User: The target is a four helix bundle protein: MMSYRNSEIWQLAKEQSNKIHFMSLKLPRFELYETGSQIRRSSKSMRSNIVEGYGRRSYKREYIRFLIFALASNDETRDHLDSLYETQSLKSKELYLELIELNDKLGKKLNLFIQSVERTQ
The starting binder is a nanobody: EVQLLESGGGEVQPGGSLRLSCAASGFTGSIKAMSWYRQAPGKQREWVSTITDNGRTFYAESVKGRFTISRDNAKNTLYLQMSSLRAEDTAVYYCAAAIWELSIGRFHDYWGQGTLVTVKP

Predicted complex (target, then binder):
């Protein structure tokens, strides 16, 4: 049986969300329940929306809808990453750039995947 | 309460143009994506186009090159510029907004009432 687990978009979402989870636990204490909580929710939402879309993949409109939600969640995650780095709650430039790279890669692949789904008959 | 109000529908001859508007009000969260959908009589509602809050645009293949989605963030208004209209574009057009709900960590969709576009045969 085919599985969403074999898709590159899900694998990138899993990697990004897991790394963000662990990063958020090392933020200053006040961030744990503020932007840290928000970024955990948004990054896990991008992952869950990919799974939801996969479950509806026979219905083109629903598949595209959930993939767009996943892309929007990835964009929200990017804004949180930038905010955490700009305010120095996330201090490591190396970790920030690593997470930004994963974020950009997933965004690009989601955008291309949405276009591919739209083109199928 | 969140309200989406579509306008700009009407009758047009084949090859004509129309501009749809959707004014959004009453939201307390951030609108992460706005979309147009359409439903012809006796058919399922279908996705037409989406614009995200960072300006990414997506189009159904049937409208690509003929329709342009845009958004005025200052007015919280969504537009759909339709050109080269065809009989098959006849439908009720619906505006939808995806709002990120921080309290539940997921997207919630809001829908307008619809505006009728009729392309005369």
């Amino acid at each position: 049986m085919m599985s969403y687990r074999n898709s590159e978009i899900w694998q990138l979402a899993k990697e990004q969300s897991n790394k963000i989870h662990f990063m958020s636990l090392k933020l200053p204490r006040f961030e744990l329940y503020e932007t840290g909580s928000q970024i955990r929710r948004s990054s896990k939402s991008m992952r869950s929306n990919i799974v939801e879309g996969y479950g509806r993949r026979s219905y083109k409109r629903e598949y595209i809808r959930f993939l767009i939600f996943a892309l929007a969640s990835n964009d929200e995650t990017r804004d949180h990453l930038d905010s955490l780095y700009e305010t120095q709650s996330l201090k490591s430039k190396e970790l920030y750039l690593e997470l930004i790279e994963l974020n950009d890669k997933l965004g690009k692949k989601l955008n291309l995947f949405i276009q591919s789904v739209e083109r199928t008959q | 309460e969140v309200q989406l109000l579509e306008s700009g529908g009407g009758e047009v001859q084949p090859g004509g143009s129309l501009r749809l508007s959707c004014a959004a009000s009453g939201f307390t969260g951030s609108i992460k994506a706005m979309s147009w959908y359409r439903q012809a009589p006796g058919k399922q509602r279908e996705w037409v186009s989406t614009i995200t809050d960072n300006g990414r645009t997506f189009y159904a293949e049937s409208v690509k090159g003929r329709f342009t989605i845009s958004r005025d963030n200052a007015k919280n208004t969504l537009y759909l510029q339709m050109s080269s209209l065809r009989a098959e574009d006849t439908a009720v057009y619906y505006c939808a907004a995806a709002i990120w709900e921080l309290s539940i960590g997921r997207f919630h969709d809001y829908w307008g009432q619809g505006t009728l576009v009729t392309v005369k045969p």
Where do they meet?

Expert: On the target's helices. A hydrophobic patch of I64, I68, F69, L71 and A72 is bordered by acidic D75, E76, D79 and D82 and by basic R41, R61, R65 and R78. Every structure and binding effect here is computed, not measured. Numbering runs sequentially along each chain, with no antibody scheme. Changes are always in the binder, and each design is compared with the incumbent, the best so far.

User: What does A98->V do to the starting design?

Expert: A98, in CDR3, rests against target F69. Computed binding goes down sharply, and the model cannot place the binder reliably. The space beside that ring is probably too tight for a branched side chain.

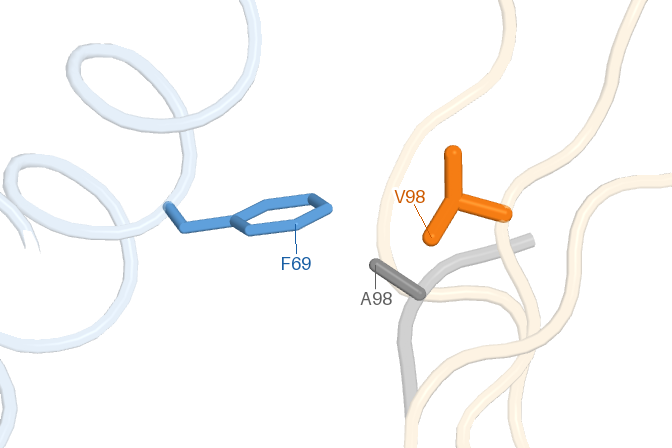
A98->V beside target F69, with the old side chain gray, the new one orange and target residues blue. These views use one predicted model apiece and draw its polar contacts as dashes; some don't hold up in repeat predictions, and the text doesn't count them.

User: And N54->K/R56->M?

Expert: In CDR2, N54 hydrogen-bonds to target D75, while R56 forms a salt bridge with D75 and lies against target L71. This design underperforms badly in silico, with no dependable binding mode. Methionine cannot keep the salt bridge, which may matter, but the two effects are not separated.

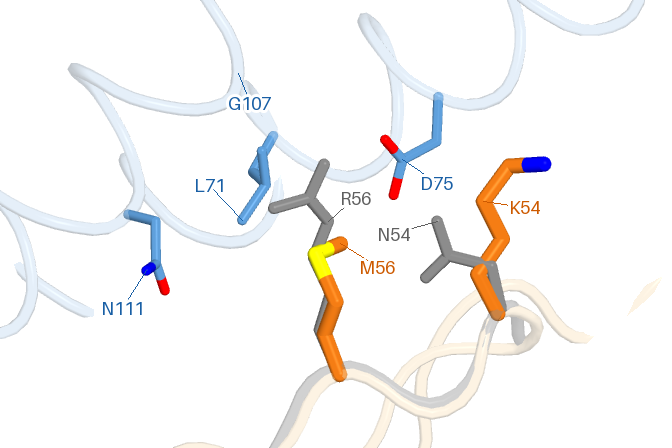
N54->K/R56->M laid onto the incumbent's pose, with target L71, D75, G107 and N111.

User: What about T52->N/S103->Q?

Expert: T52 in CDR2 grazes target D75, and S103 in CDR3 grazes target R41. By the model, the variant is far less likely to bind, and its placement is uncertain. Such light contacts do not explain so large a loss.

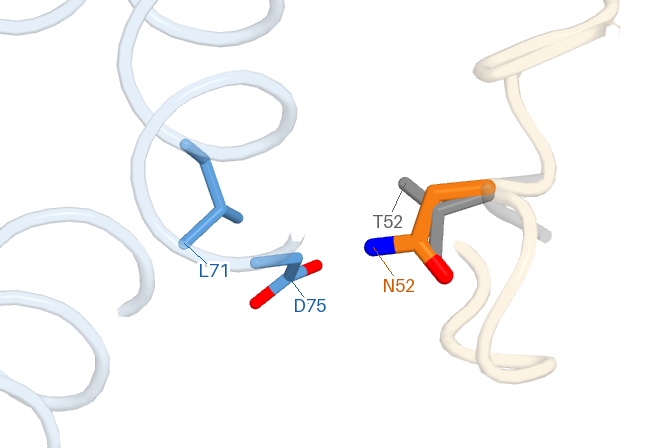
T52->N laid onto the incumbent's pose, near target L71 and D75.

User: How does K32->H/N54->R fare?

Expert: K32, in CDR1, makes a salt bridge with target E76, and N54 has its hydrogen bond to target D75. Computed binding goes up, making this the incumbent. The binder shifts, and H32 only brushes target A72 and E76, while R54 stretches along target D75, E76 and D79, pairing with D79. A long, positive side chain plausibly suits this acidic cluster.

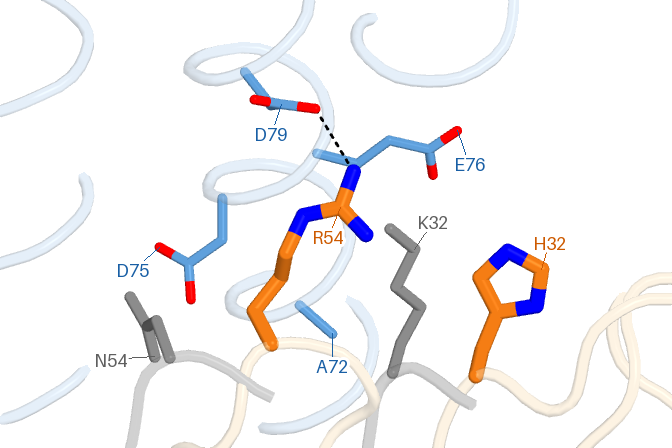
K32->H/N54->R with target A72, D75, E76 and D79.

User: What happens with F58->D/F107->W?

Expert: F58 in CDR2 covers target I68, L71 and I114, and F107 in CDR3 meets target F69. The pair underperforms by a wide margin in silico, yielding no trustworthy complex. A charge on a hydrophobic surface could be responsible, as could a bulkier ring beside F69.

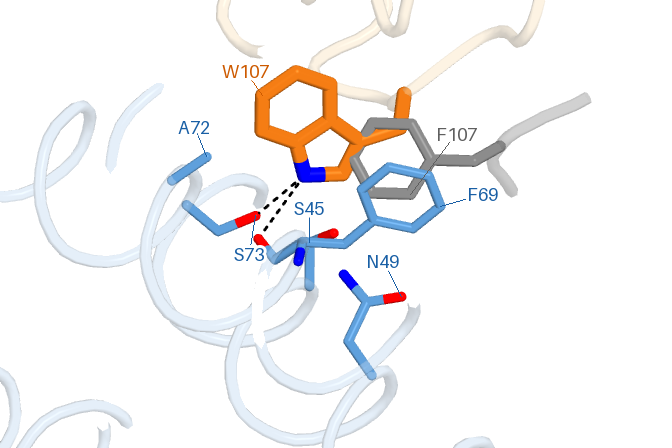
F107->W among target S45, N49, F69, A72 and S73.

User: And H32->G/R54->D?

Expert: H32 lightly contacts target A72 and E76, and R54 bridges to target D79. Computed binding drops steeply, leaving no reliable pose. Aspartate is probably repelled by the acidic cluster, and glycine may also loosen CDR1.

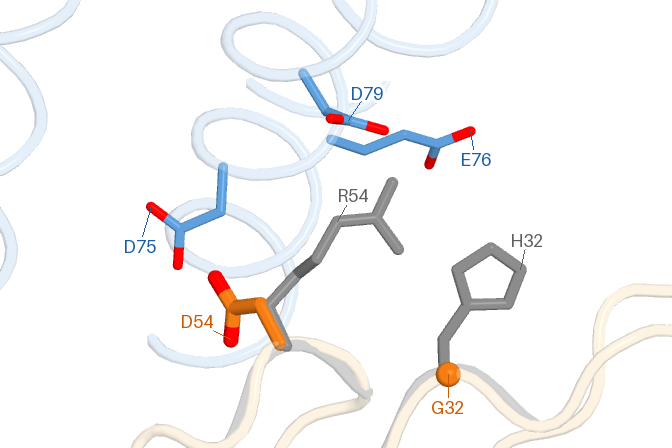
H32->G/R54->D laid onto the incumbent's pose, facing target D75, E76 and D79.

User: What does D53->I/D109->E give?

Expert: D53 in CDR2 just reaches target A72, and D109 in CDR3 forms a salt bridge with target R65. This design outperforms the incumbent in silico and replaces it. I53 skims target D75, while E109 keeps the bridge and also lies against R65. The pose moves, bringing framework W47 onto target I68 and I114. Removing a negative charge near the target's acids may help, as may glutamate's reach, but neither change is tested alone.

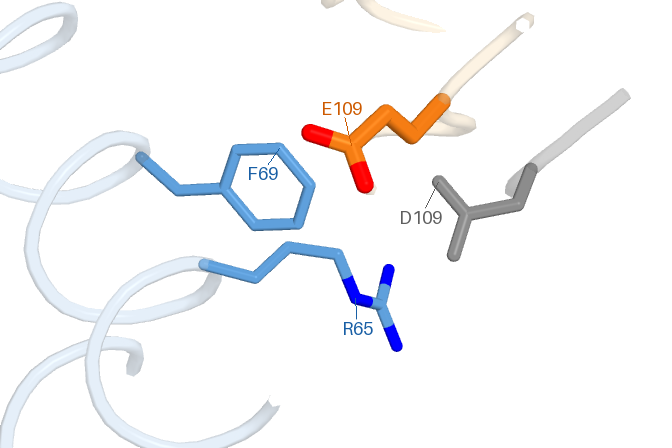
D109->E with target R65 and F69.

User: On that background, what about H32->K/R54->N?

Expert: H32 now leans on target E76, and R54 forms salt bridges with target D75 and D82. The design is less likely to bind, by the model, so the incumbent stays. K32 pairs with E76, but N54 merely rests against D75 in a shifted pose. The lost bridges seem to outweigh the gain.

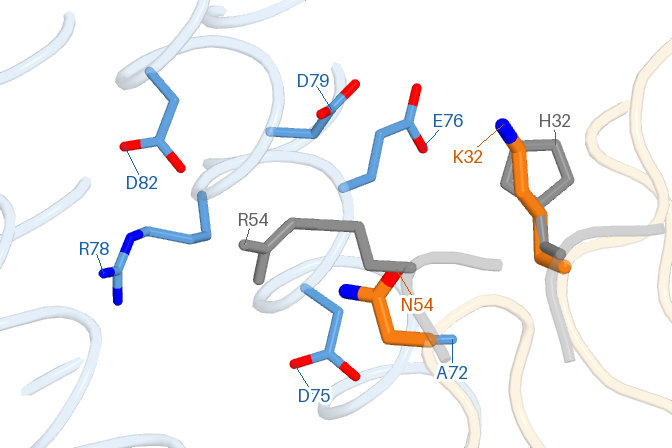
H32->K/R54->N with target A72, D75, E76, R78, D79 and D82.

User: And T50->S/A98->D?

Expert: T50 in CDR2 has a glancing contact with target I68, and A98 sits against target F69. Computed binding goes far down, and no convincing complex emerges. Burying a larger, charged group beside F69 is the likelier cause, given that valine also does poorly there, though serine may contribute.

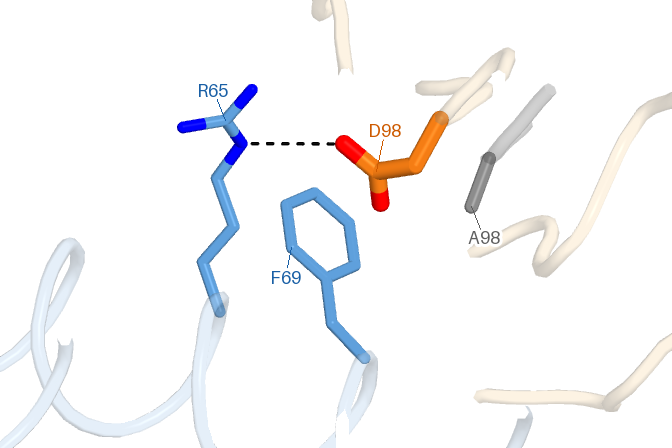
A98->D near target R65 and F69.

User: How about R56->Y/W100->E?

Expert: R56 bridges to target D75, close to target R78, while W100 in CDR3 lies over target R41 and S45. By the model, binding is much less likely, with the pose unresolved. The design gives up both a salt bridge and a broad aromatic contact, and either could account for it.

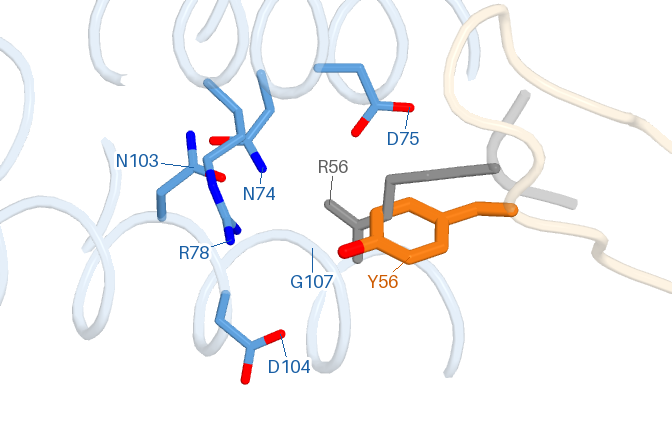
R56->Y with target D75, R78, D104 and G107.

User: What does R54->D do alone?

Expert: R54 runs along target D75, R78 and D79, with salt bridges to D75 and D82 and a backbone hydrogen bond to D75. The variant underperforms severely in silico and cannot be placed with confidence. Charge reversal here is enough by itself, presumably because it turns attraction into repulsion.

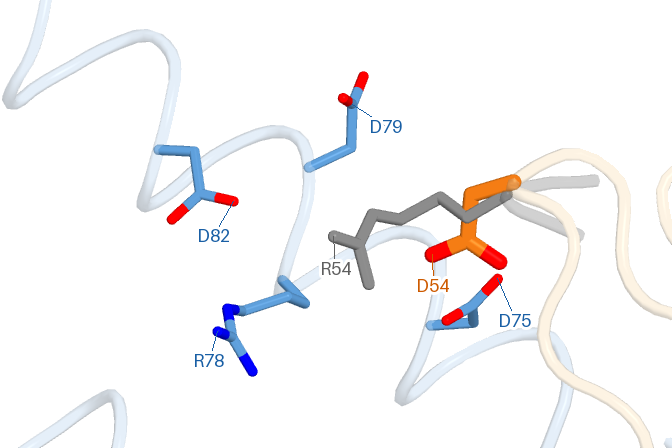
R54->D laid onto the incumbent's pose, with target D75, R78, D79 and D82.

User: And T52->R?

Expert: T52 now sits against target D75 and hydrogen-bonds to it. Computed binding falls a long way, with no settled pose. Although its charge complements D75, arginine probably lacks room. A need for threonine's compact shape would also fit the earlier design containing T52->N.

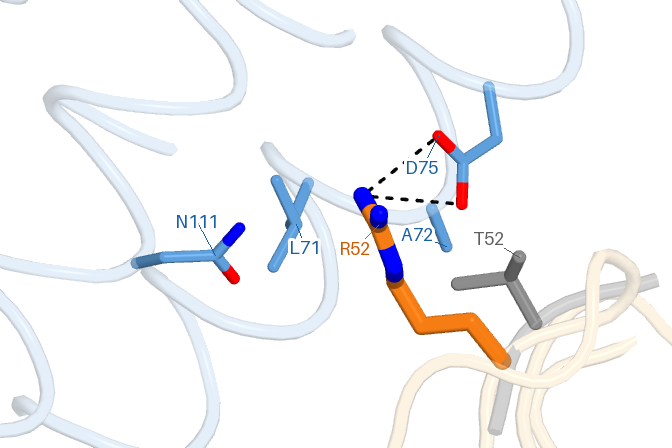
T52->R among target L71, A72, D75 and N111.

User: What comes of F107->V?

Expert: F107 presses against target F69. With valine, the binder is far less likely to bind, by the model, and no clear arrangement is found. Valine is probably too short to replace the contact between the two rings.

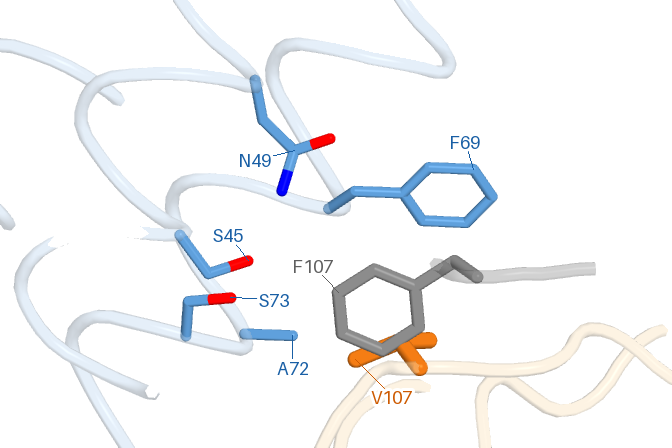
F107->V with target S45, N49, F69, A72 and S73.

User: What about H32->K alone?

Expert: H32 lies against target E76. Computed binding goes up, and this design becomes the incumbent. K32 keeps that contact and adds a salt bridge, apparently worth more than any repulsion from nearby target R41. Binder I53 also settles against E76. This design differs from the H32->K/R54->N variant only at position 54, so the predictions prefer arginine to asparagine there.

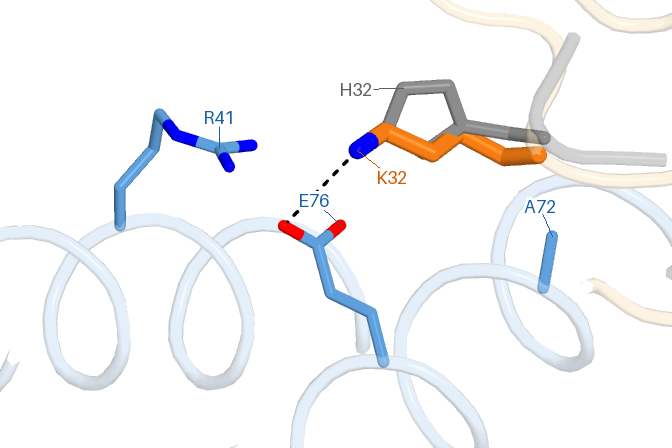
H32->K with target R41, A72 and E76.

User: How does R54->T/Y59->F compare?

Expert: R54 bridges to target D75 and D82, and Y59 in CDR2 makes a backbone hydrogen bond to target Q115. In silico, the pair underperforms heavily. The binder shifts, T54 hydrogen-bonds to D75, and F59 only grazes target E118. Losing arginine's charge and reach is a likely cost, though the lost Q115 bond may add to it.

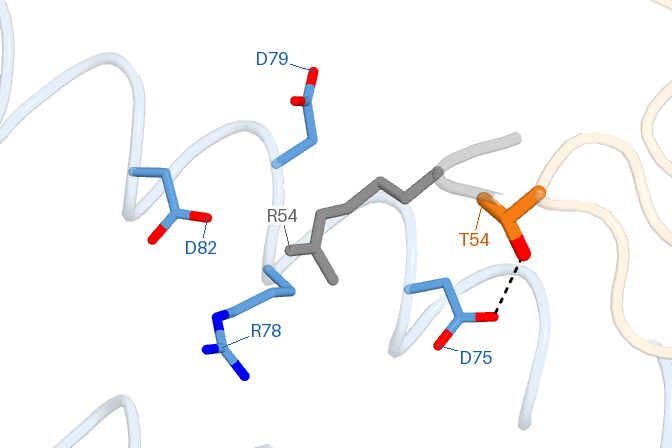
R54->T facing target D75, R78, D79 and D82.

User: And A33->E?

Expert: A33, in CDR1, makes faint contact with target I68 and A72. Computed binding plunges, and the model offers no credible pose. A lightly touching alanine can still mark a confined, hydrophobic spot, where glutamate would be both too large and too polar.

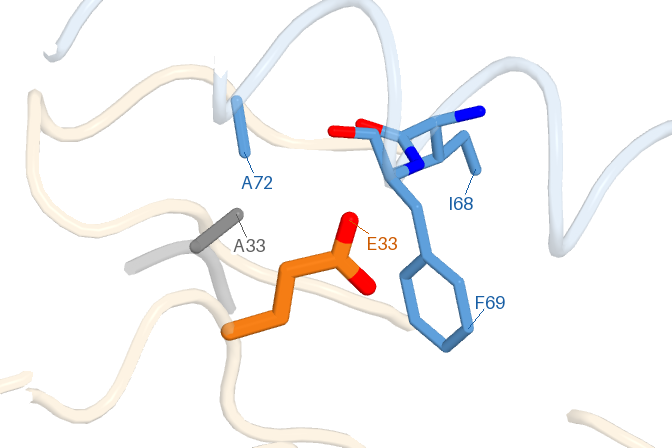
A33->E beside target I68, F69 and A72.

User: What happens with K32->I/F107->Y?

Expert: K32 pairs with target E76, and F107 rests on target F69. This design is much less likely to bind, by the model. I32 contacts target A72, S73 and E76, while Y107 keeps F69 and hydrogen-bonds to target R41 and E76. Binder R54 trades its bridge to target D75 for one to D79. The new hydrogen bonds may not repay the loss of lysine's salt bridge.

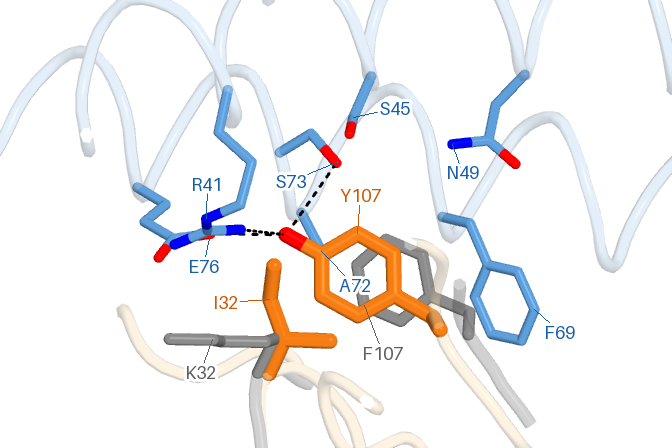
K32->I/F107->Y with target R41, F69, A72, S73 and E76.

User: And K32->L?

Expert: K32 holds its salt bridge to target E76, near target R41. Leucine underperforms greatly in silico. It lies against target F69 and A72 instead, and the pose shifts, with binder W47 leaving target I114. As with isoleucine, hydrophobic contact seems a poor substitute for a polar partner to E76.

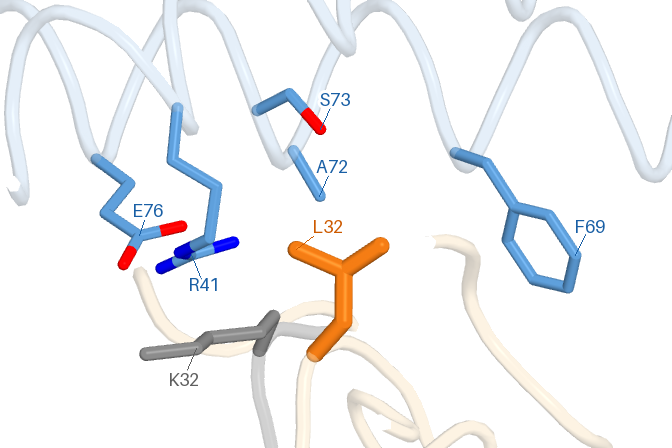
K32->L with target R41, F69, A72, S73 and E76.

User: Which design ranks highest overall?

Expert: The one carrying D53->I/N54->R/D109->E relative to the start, with position 32 back at lysine: EVQLLESGGGEVQPGGSLRLSCAASGFTGSIKAMSWYRQAPGKQREWVSTITIRGRTFYAESVKGRFTISRDNAKNTLYLQMSSLRAEDTAVYYCAAAIWELSIGRFHEYWGQGTLVTVKP
Its computed binding is far above the starting design's, and its predicted interface is moderately confident.

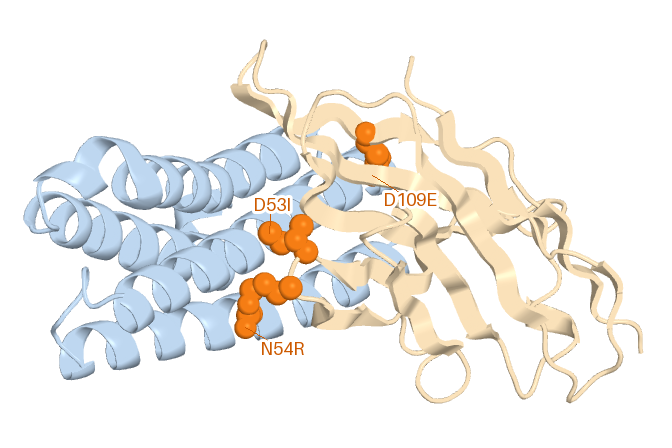
The whole final complex, target pale blue and binder pale orange, with side chains that differ from the start as orange spheres.

User: What does this target want from a binder?

Expert: The predictions favor long, positive side chains facing its acids: binder R54 reaching target D75 and D82, and binder K32 pairing with target E76. Nearby, compact T52 hydrogen-bonds to target D75. Binder I53 and E109, which contact target E76 and R65 respectively, are supported only as a pair.

Over the hydrophobic patch, they favor small A98 and aromatic F107 against target F69. Binder W47 covers target I64, I68 and I114, and binder F58 covers target L71, although neither is varied alone.

They disfavor acidic residues at binder positions 33 and 54, extra bulk at 52 and 98, an aliphatic residue at 32 and a shorter side chain at 107. Positive charge appears to help only where the side chain has room to reach its partner.